The target is a PemK family protein from Halobacteriales.

Target sequence: MDDAAGIGRGHVLWAADPFKRAADTERPFVVLNDETHPFSGEQWIATAVSTTPRPHALEITEQNWTHGTLPQRNHAYPWAIVSPRIETIEYVIGSVTNRFVDELVTEVGSYIGLDE

Starting binder sequence: MKIIYELIAIDKKTGKEYVVVMDKETYKKLSEFFKKLQSGEASSSELKKLIKEIFKKHGVDLPDGRYIFIIRFSD

Computed backbone of the complex, before any changes:
């Protein structure tokens, strides 16, 4: 699970939220990509995480965390795809299981035109 | 199995890494602060201060700069 910056698939980032207008608004994101990303170590592919449950969001349960955790129940949003750059990342909070990421990537794929 | 908690600071400009090993109590304090960050009870700058204090207690004065902070677990 290593790349040049040590950040990879399954890591949960605390980073700037590109969807918010307010300066210094940060939130968690789940990294989907591995080191095959063409800009590995500089950019990632991730989905937003929120405490707000929504249809089709994947709840991150305690068993889904390999290391670390978030204070309340959180949900990964497969439709909320972002490409964080290293400048926007402040913390790596922890990581989730490969199984959880596989499920999340499957949902992301269905929304971007991959197999159903 | 005993878990080793590493706190890593990566300089965003240079990529240089600084690493310290935390005891479990320090990790728990840091973890609780992440909870406050997400709830809005604490700011990112307050958390950065805590992290820099942890490094200093372990003999590492982080240079001024922009960092990514990572907790790595190993057994």
């Amino acid at each position: 699970m290593d790349d040049a910056a040590g950040i990879g698939r399954g890591h949960v980032l605390w980073a700037a939220d590109p969807f918010k207008r307010a300066a210094d608004t940060e939130r968690p994101f789940v990294v989907l990509n591995d080191e095959t990303h063409p800009f590995s170590g500089e950019q990632w592919i991730a989905t937003a995480v929120s405490t707000t449950p929504r249809p089709h969001a994947l709840e991150i349960t305690e068993q889904n965390w390999t290391h670390g955790t978030l204070p309340q129940r959180n949900h990964a949003y497969p439709w909320a795809i972002v490409s964080p750059r290293i400048e926007t990342i402040e913390y790596v909070i922890g990581s989730v299981t490969n199984r959880f990421v596989d499920e999340l990537v499957t949902e992301v794929g269905s929304y971007i035109g991959l197999d159903e | 199995m005993k878990i080793i908690y590493e706190l890593i600071a990566i300089d965003k400009k240079t990529g240089k890494e600084y690493v310290v090993v935390m005891d479990k109590e320090t990790y728990k304090k840091l973890s609780e602060f992440f909870k406050k960050l997400q709830s809005g009870e604490a700011s990112s700058s307050e958390l950065k201060k805590l992290i820099k204090e942890i490094f200093k207690k372990h003999g590492v004065d982080l240079p001024d700069g922009r960092y990514i902070f990572i907790i790595r677990f190993s057994d």

Every structure and outcome here comes from prediction, and nothing has been measured.

Trial 1 makes the edit I68K in the binder's third strand, where the isoleucine rests against target I7, I86 and I89. The result is a large predicted loss, and the starting design remains the reference. The lysine cannot be placed reliably, so its contacts are unknown, but a charge probably fits poorly among these hydrophobic side chains.

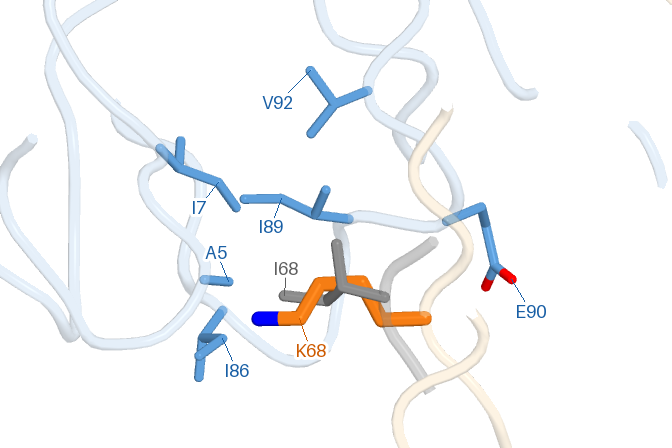
I68K near target I7, I86 and I89, with the old side chain gray, the new one orange and the target's residues blue. Dashes in these pictures mark polar contacts in a single prediction; the text counts only contacts that most of the models share.

Trial 2 tries R72E, further along that strand, where the arginine has no lasting contact with the target. The edit is expected to enhance affinity, and this design becomes the reference. The glutamate hydrogen-bonds to target H11 and H67, and the backbone of binder I71 also bonds to H67. Histidines can donate hydrogen bonds to a carboxylate, which likely makes glutamate the more suitable partner.

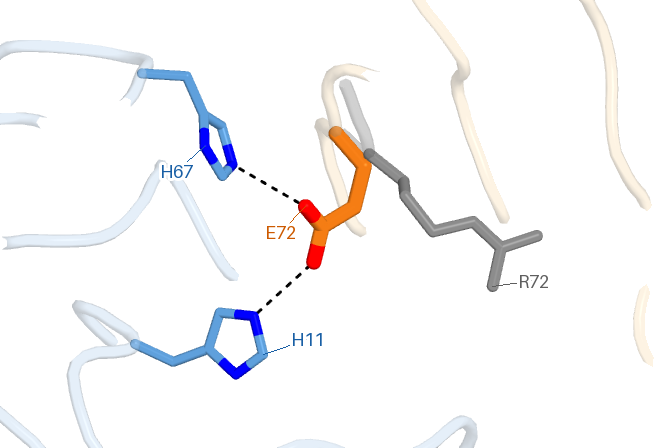
R72E with target H11 and H67.

Trial 3 shortens a side chain in the binder's first helix with Q38N. The glutamine lies against target W14 and T51 and hydrogen-bonds to N74. The variant underperforms in silico and is set aside. Asparagine touches target W14 and P71 but loses T51 and N74, suggesting that its shorter reach is a handicap here.

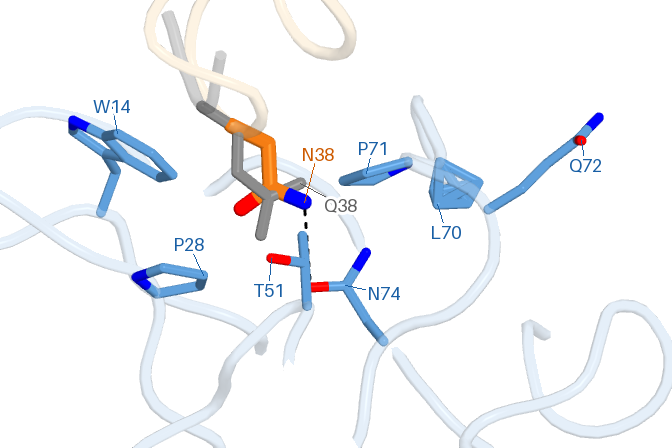
Q38N among target W14, T51, P71 and N74.

Trial 4 moves next door with L37E, replacing a leucine that leans on target W14. This is expected to hurt, so the leucine stays. Glutamate only grazes W14, and binder K35 and Q38 lose contact with target P71 and T51, respectively. A carboxylate is probably a poor substitute for a nonpolar surface beside the tryptophan ring.

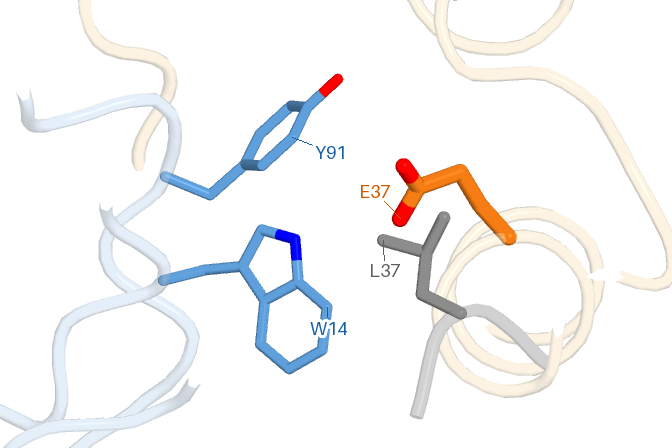
L37E beside target W14 and Y91.

Trial 5 tests R66Y in the third strand. The arginine forms a salt bridge with target E90 and a hydrogen bond to the backbone of E87. The edit is predicted to be severely damaging and is dropped. Tyrosine finds no consistent partner, and the likely cost is the removal of a positive charge from an acidic part of the target.

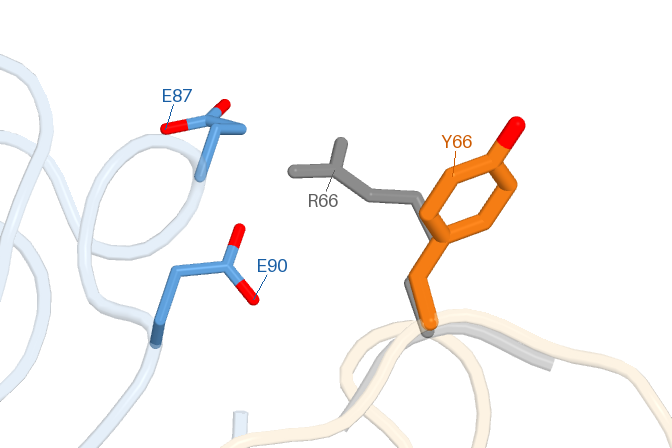
R66Y near target E87 and E90.

Trial 6 returns to the leucine on target W14 with L37M. The outcome is a predicted gain, making this the new reference. Methionine keeps the W14 contact, binder F34 now reaches that ring too, and binder Q38 bonds to target Q72, although some contacts elsewhere disappear. An unbranched, flexible hydrophobic side chain may let its neighbors settle more comfortably around the tryptophan.

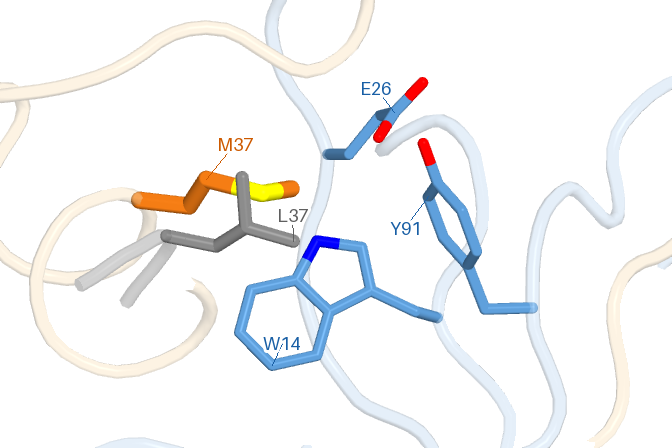
L37M with target W14, E26 and Y91.

Trial 7 introduces I68W, again replacing the isoleucine that meets target I7, I86 and I89. It is expected to reduce affinity sharply and is not kept. Tryptophan touches target I7, I89, E90 and V92 but misses I86, while binder I10 and F73 separate from target A5 and H67. The ring is probably too bulky, and together with the lysine result it suggests that both size and hydrophobicity matter here.

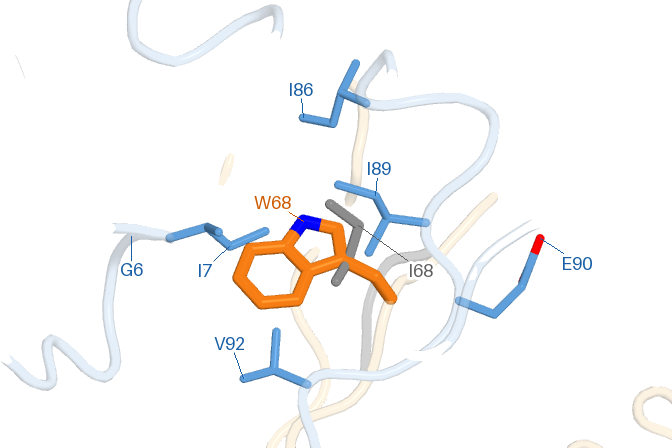
I68W among target I7, I86, I89, E90 and V92.

Trial 8 removes a side chain with F69G. The phenylalanine lies against target Y91, while its backbone pairs with target E90 and V92, joining the binder's third strand to a target strand. A large predicted loss leaves the reference unchanged. The backbone pairing survives, but the Y91 contact goes, as do the hydrogen bonds from binder S44 to Y91. Pairing alone seems insufficient, and glycine's flexibility may also loosen the strand.

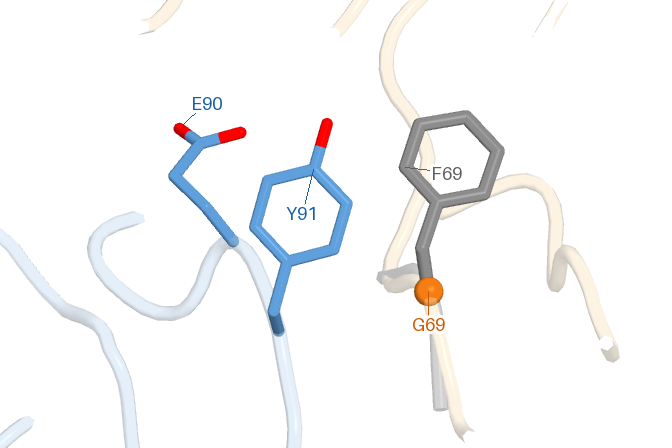
F69G next to target E90 and Y91.

Trial 9 swaps the same phenylalanine, which covers target Y91, for a long charged residue with F69R. This variant underperforms badly in silico and is discarded. Arginine preserves the pairing and even touches Y91, but the side chain of binder S44 loses its bond to that tyrosine. Filling the space is apparently not enough, and the position likely needs a nonpolar occupant.

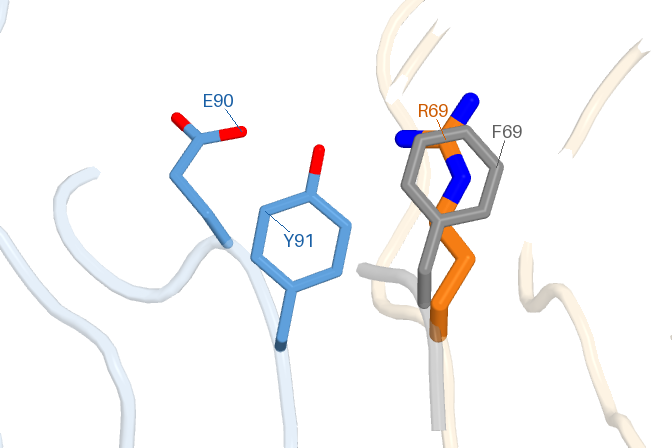
F69R next to target E90 and Y91.

Trial 10 makes the edit M37F, where methionine contacts target W14. It is expected to hurt, so methionine is retained. Phenylalanine reaches both target W14 and Y91, yet binder Q38 loses its bonds to target Q72 and N74, and binder S44 its bond to target E26. The rigid ring may win its extra contact by displacing its neighbors.

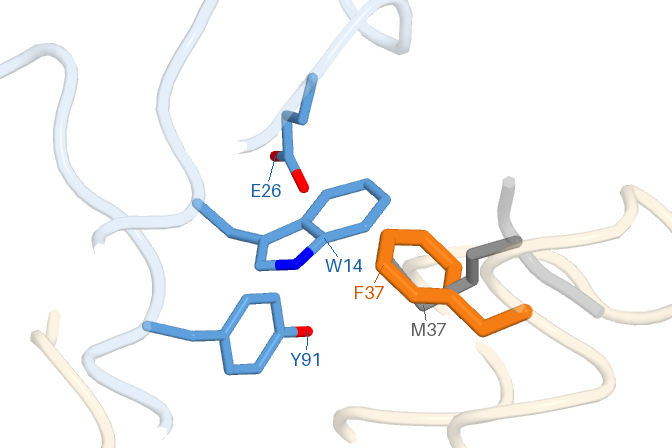
M37F with target W14, E26 and Y91.

Trial 11 tests L47R in the binder's second helix, where leucine sits against target Y91. The edit is predicted to be highly damaging and is not carried forward. Arginine still touches Y91, hydrogen-bonds to it and forms a salt bridge with target E26, but binder S44 loses its E26 bond and its backbone bond to Y91. The new polar contacts probably displace existing ones while bringing a charge into a hydrophobic cluster.

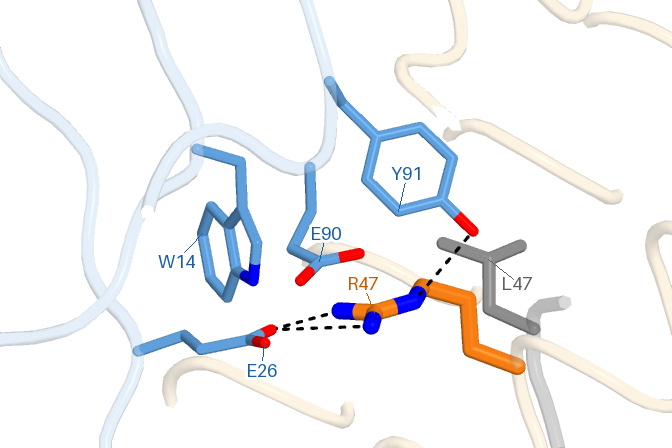
L47R among target W14, E26, E90 and Y91.

Trial 12 combines E17N, L47E and I70R. Binder E17, in the second strand, only brushes target A5, while L47 contacts target Y91 and I70, in the third strand, contacts target V92. Together they bring a large predicted loss, and none is kept. N17 has no stable partner, and E47 still touches Y91. R70 lies against target G6 and V92 and bonds to H11 and the backbones of A5 and G6. Charging two hydrophobic positions is a plausible cause, but the individual effects cannot be separated.

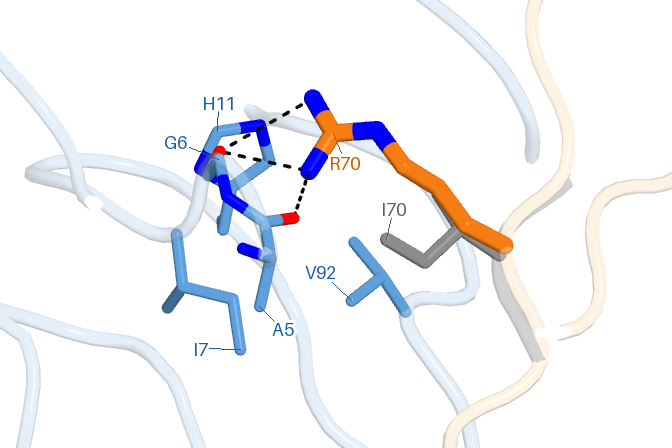
I70R among target A5, G6, H11 and V92.

Trial 13 groups S31W and E32F in the first helix with Y67M in the third strand. The old residues make only glancing contacts: S31 with target T69 and P71, E32 with P71, and Y67 with I89 and E90. The set is expected to reduce affinity and is dropped. W31 spreads over target T69, L70 and P71, F32 finds no regular partner, and M67 stays marginal. Binder I68 and F73 lose target I7 and H67, so the added surface may be offset elsewhere, though no single edit can be blamed.

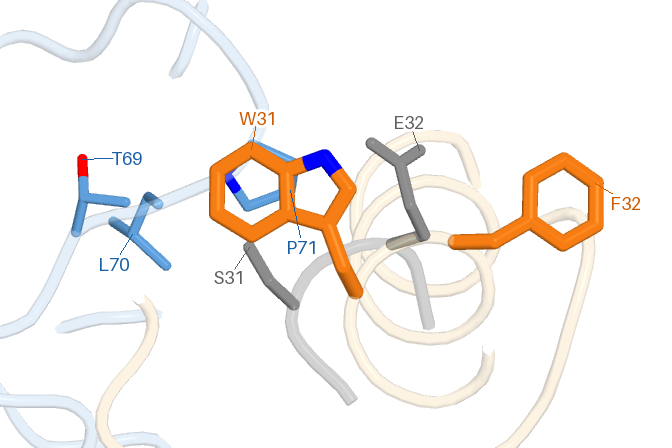
S31W and E32F near target T69, L70 and P71.

Trial 14 makes the single edit I70T, replacing the isoleucine on target V92. It is expected to hurt considerably, and the reference stands. Threonine still touches V92 and bonds to its backbone, but binder I71 loses its own backbone pairing with V92. The hydroxyl may disturb the pairing of the strands, at a site that seems to prefer a nonpolar side chain.

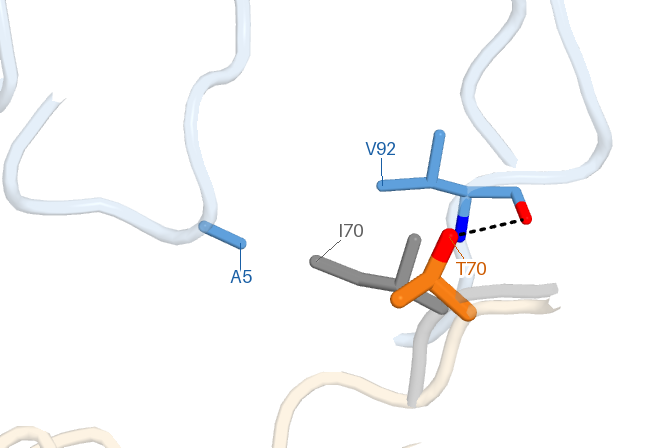
I70T beside target A5 and V92.

Trial 15 tries K12H in a binder loop. The lysine lies along target E87, bonds to the backbones of E87 and I89, and forms a salt bridge with E90. The variant underperforms in silico, so lysine stays. Histidine keeps only the surface contact with E87, probably because it is too short and too weakly charged to maintain the polar interactions.

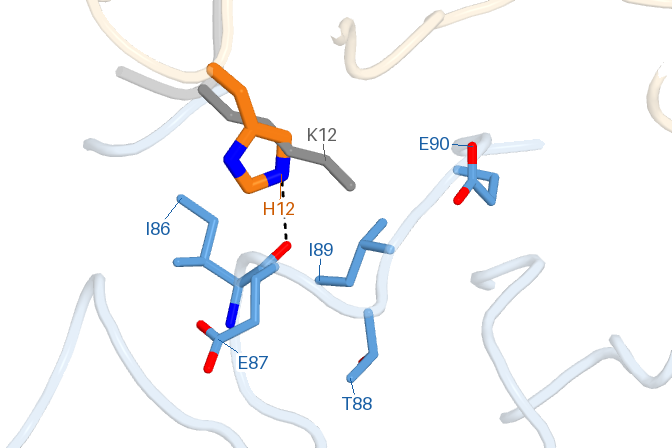
K12H near target E87, I89 and E90.

Trial 16 makes the edit K35G in the first helix, where lysine rests on target P71. This is predicted to be advantageous and becomes the reference. The glycine backbone hydrogen-bonds to target Q72, while binder Q38 gives up its bond to that residue. Removing the side chain may let the helix approach the target loop more closely, but this exchange of contacts does not clearly explain the gain.

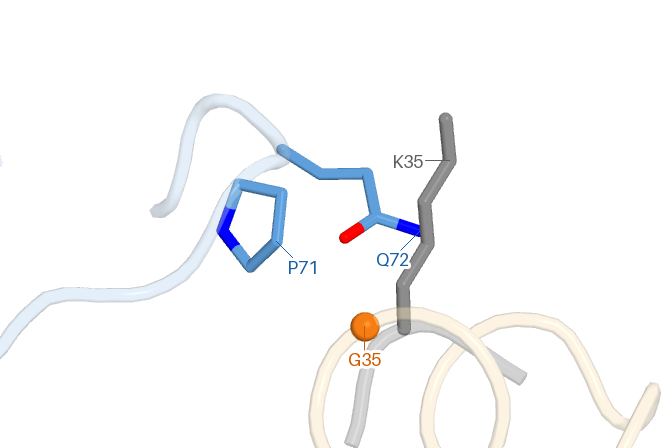
G35 replacing lysine in the K35G edit, beside target P71 and Q72.

Trial 17 combines Q38N, R66E and F69I. Binder Q38 contacts target W14 and bonds to N74, R66 engages target E87 and E90, and F69 touches target Y91 while pairing with E90 and V92. The outcome is a predicted loss, and the set is not kept. N38 retains W14 and N74 and adds L70, I69 preserves the phenylalanine's contacts, and E66 has no lasting partner. An acid in place of the salt-bridging arginine is a likely liability, though Q38N also fared poorly alone.

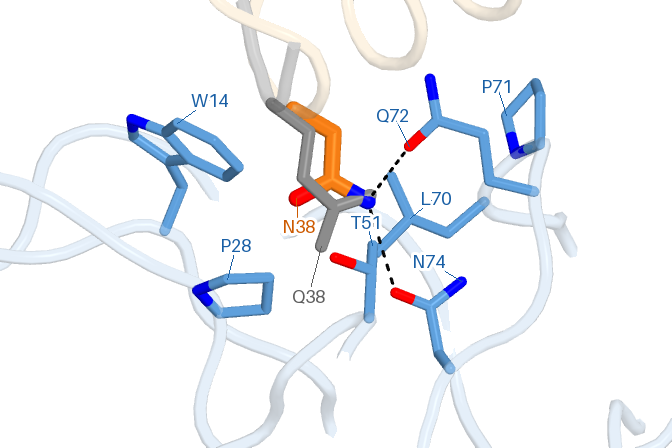
Q38N among target W14, L70 and N74.

Trial 18 brings together S31N, Q38L and F69I. Binder S31 skims target T69 and P71, Q38 engages target W14 and N74, and F69 lies on target Y91 in the paired strand. The combination outperforms in silico and becomes the reference. N31 contacts P71, I69 keeps the pairing and Y91, and L38 nestles among target W14, P28, T51, L70 and Q72. Binder S45 also gains bonds to target D24, while binder E72 loses its bond to target H67. Leucine's fit in a largely nonpolar pocket is an appealing explanation, but the credit belongs to the set.

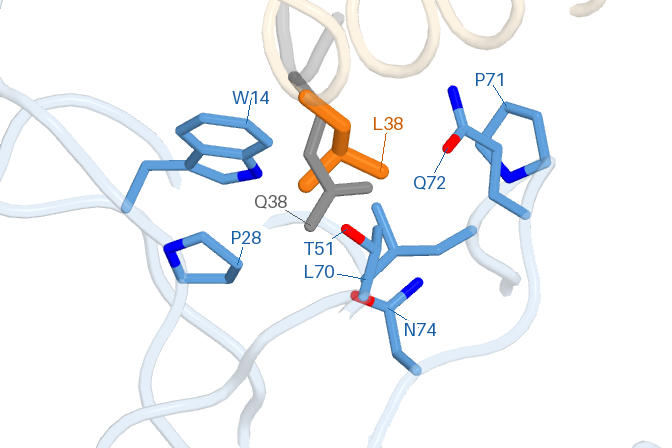
Q38L among target W14, P28, T51, L70 and Q72.

Trial 19 tests L38E, replacing the leucine that meets target W14, P28, T51, L70 and Q72. It is expected to reduce affinity, so leucine remains. Glutamate keeps W14 and T51 and hydrogen-bonds to N74, but loses P28, L70 and Q72. Hydrophobic filling appears to be worth more in this pocket than a hydrogen bond from a charged side chain.

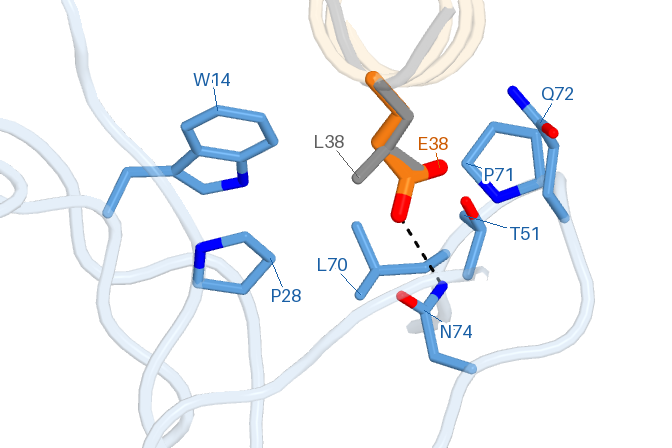
L38E among target W14, P28, T51, L70, Q72 and N74.

The best design overall is that of trial 18, which carries S31N, L37M, K35G, Q38L, F69I and R72E. It far outperforms the starting design in silico, and its interface is predicted with confidence.

Final binder sequence: MKIIYELIAIDKKTGKEYVVVMDKETYKKLNEFFGKMLSGEASSSELKKLIKEIFKKHGVDLPDGRYIIIIEFSD

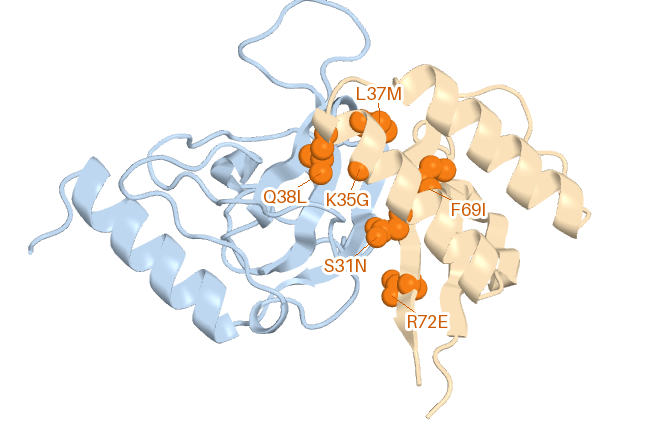
The whole final complex, with the target pale blue, the binder pale orange and the side chains that differ from the start as orange spheres.

Against this target, the predictions favor a binder strand that pairs with target E90 and V92, here through positions 69 and 71, with hydrophobic side chains around it. Binder position 68 suits isoleucine near target I86, and position 70 suits isoleucine on V92. Target Y91 is best covered by nonpolar residues, with leucine at binder position 47 and phenylalanine or isoleucine at 69, while binder S44 supplies hydrogen bonds.

Around target W14, the predictions favor flexible methionine at binder position 37 and leucine at 38, with glycine at 35 beside the target loop. The acidic patch at target E87 and E90 calls for long, positive side chains, as at binder K12 and R66. Glutamate is preferred to arginine at binder position 72, although its histidine contacts do not persist in the final model.

The changes to avoid, on these predictions, are charges at binder positions 37, 38, 47, 68 and 69, bulky rings at 37 and 68, glycine at 69, polar residues at 70, and loss of the positive charge at 12 or 66. A new hydrogen bond or salt bridge is not expected to help when it comes at the cost of hydrophobic contact or strand pairing.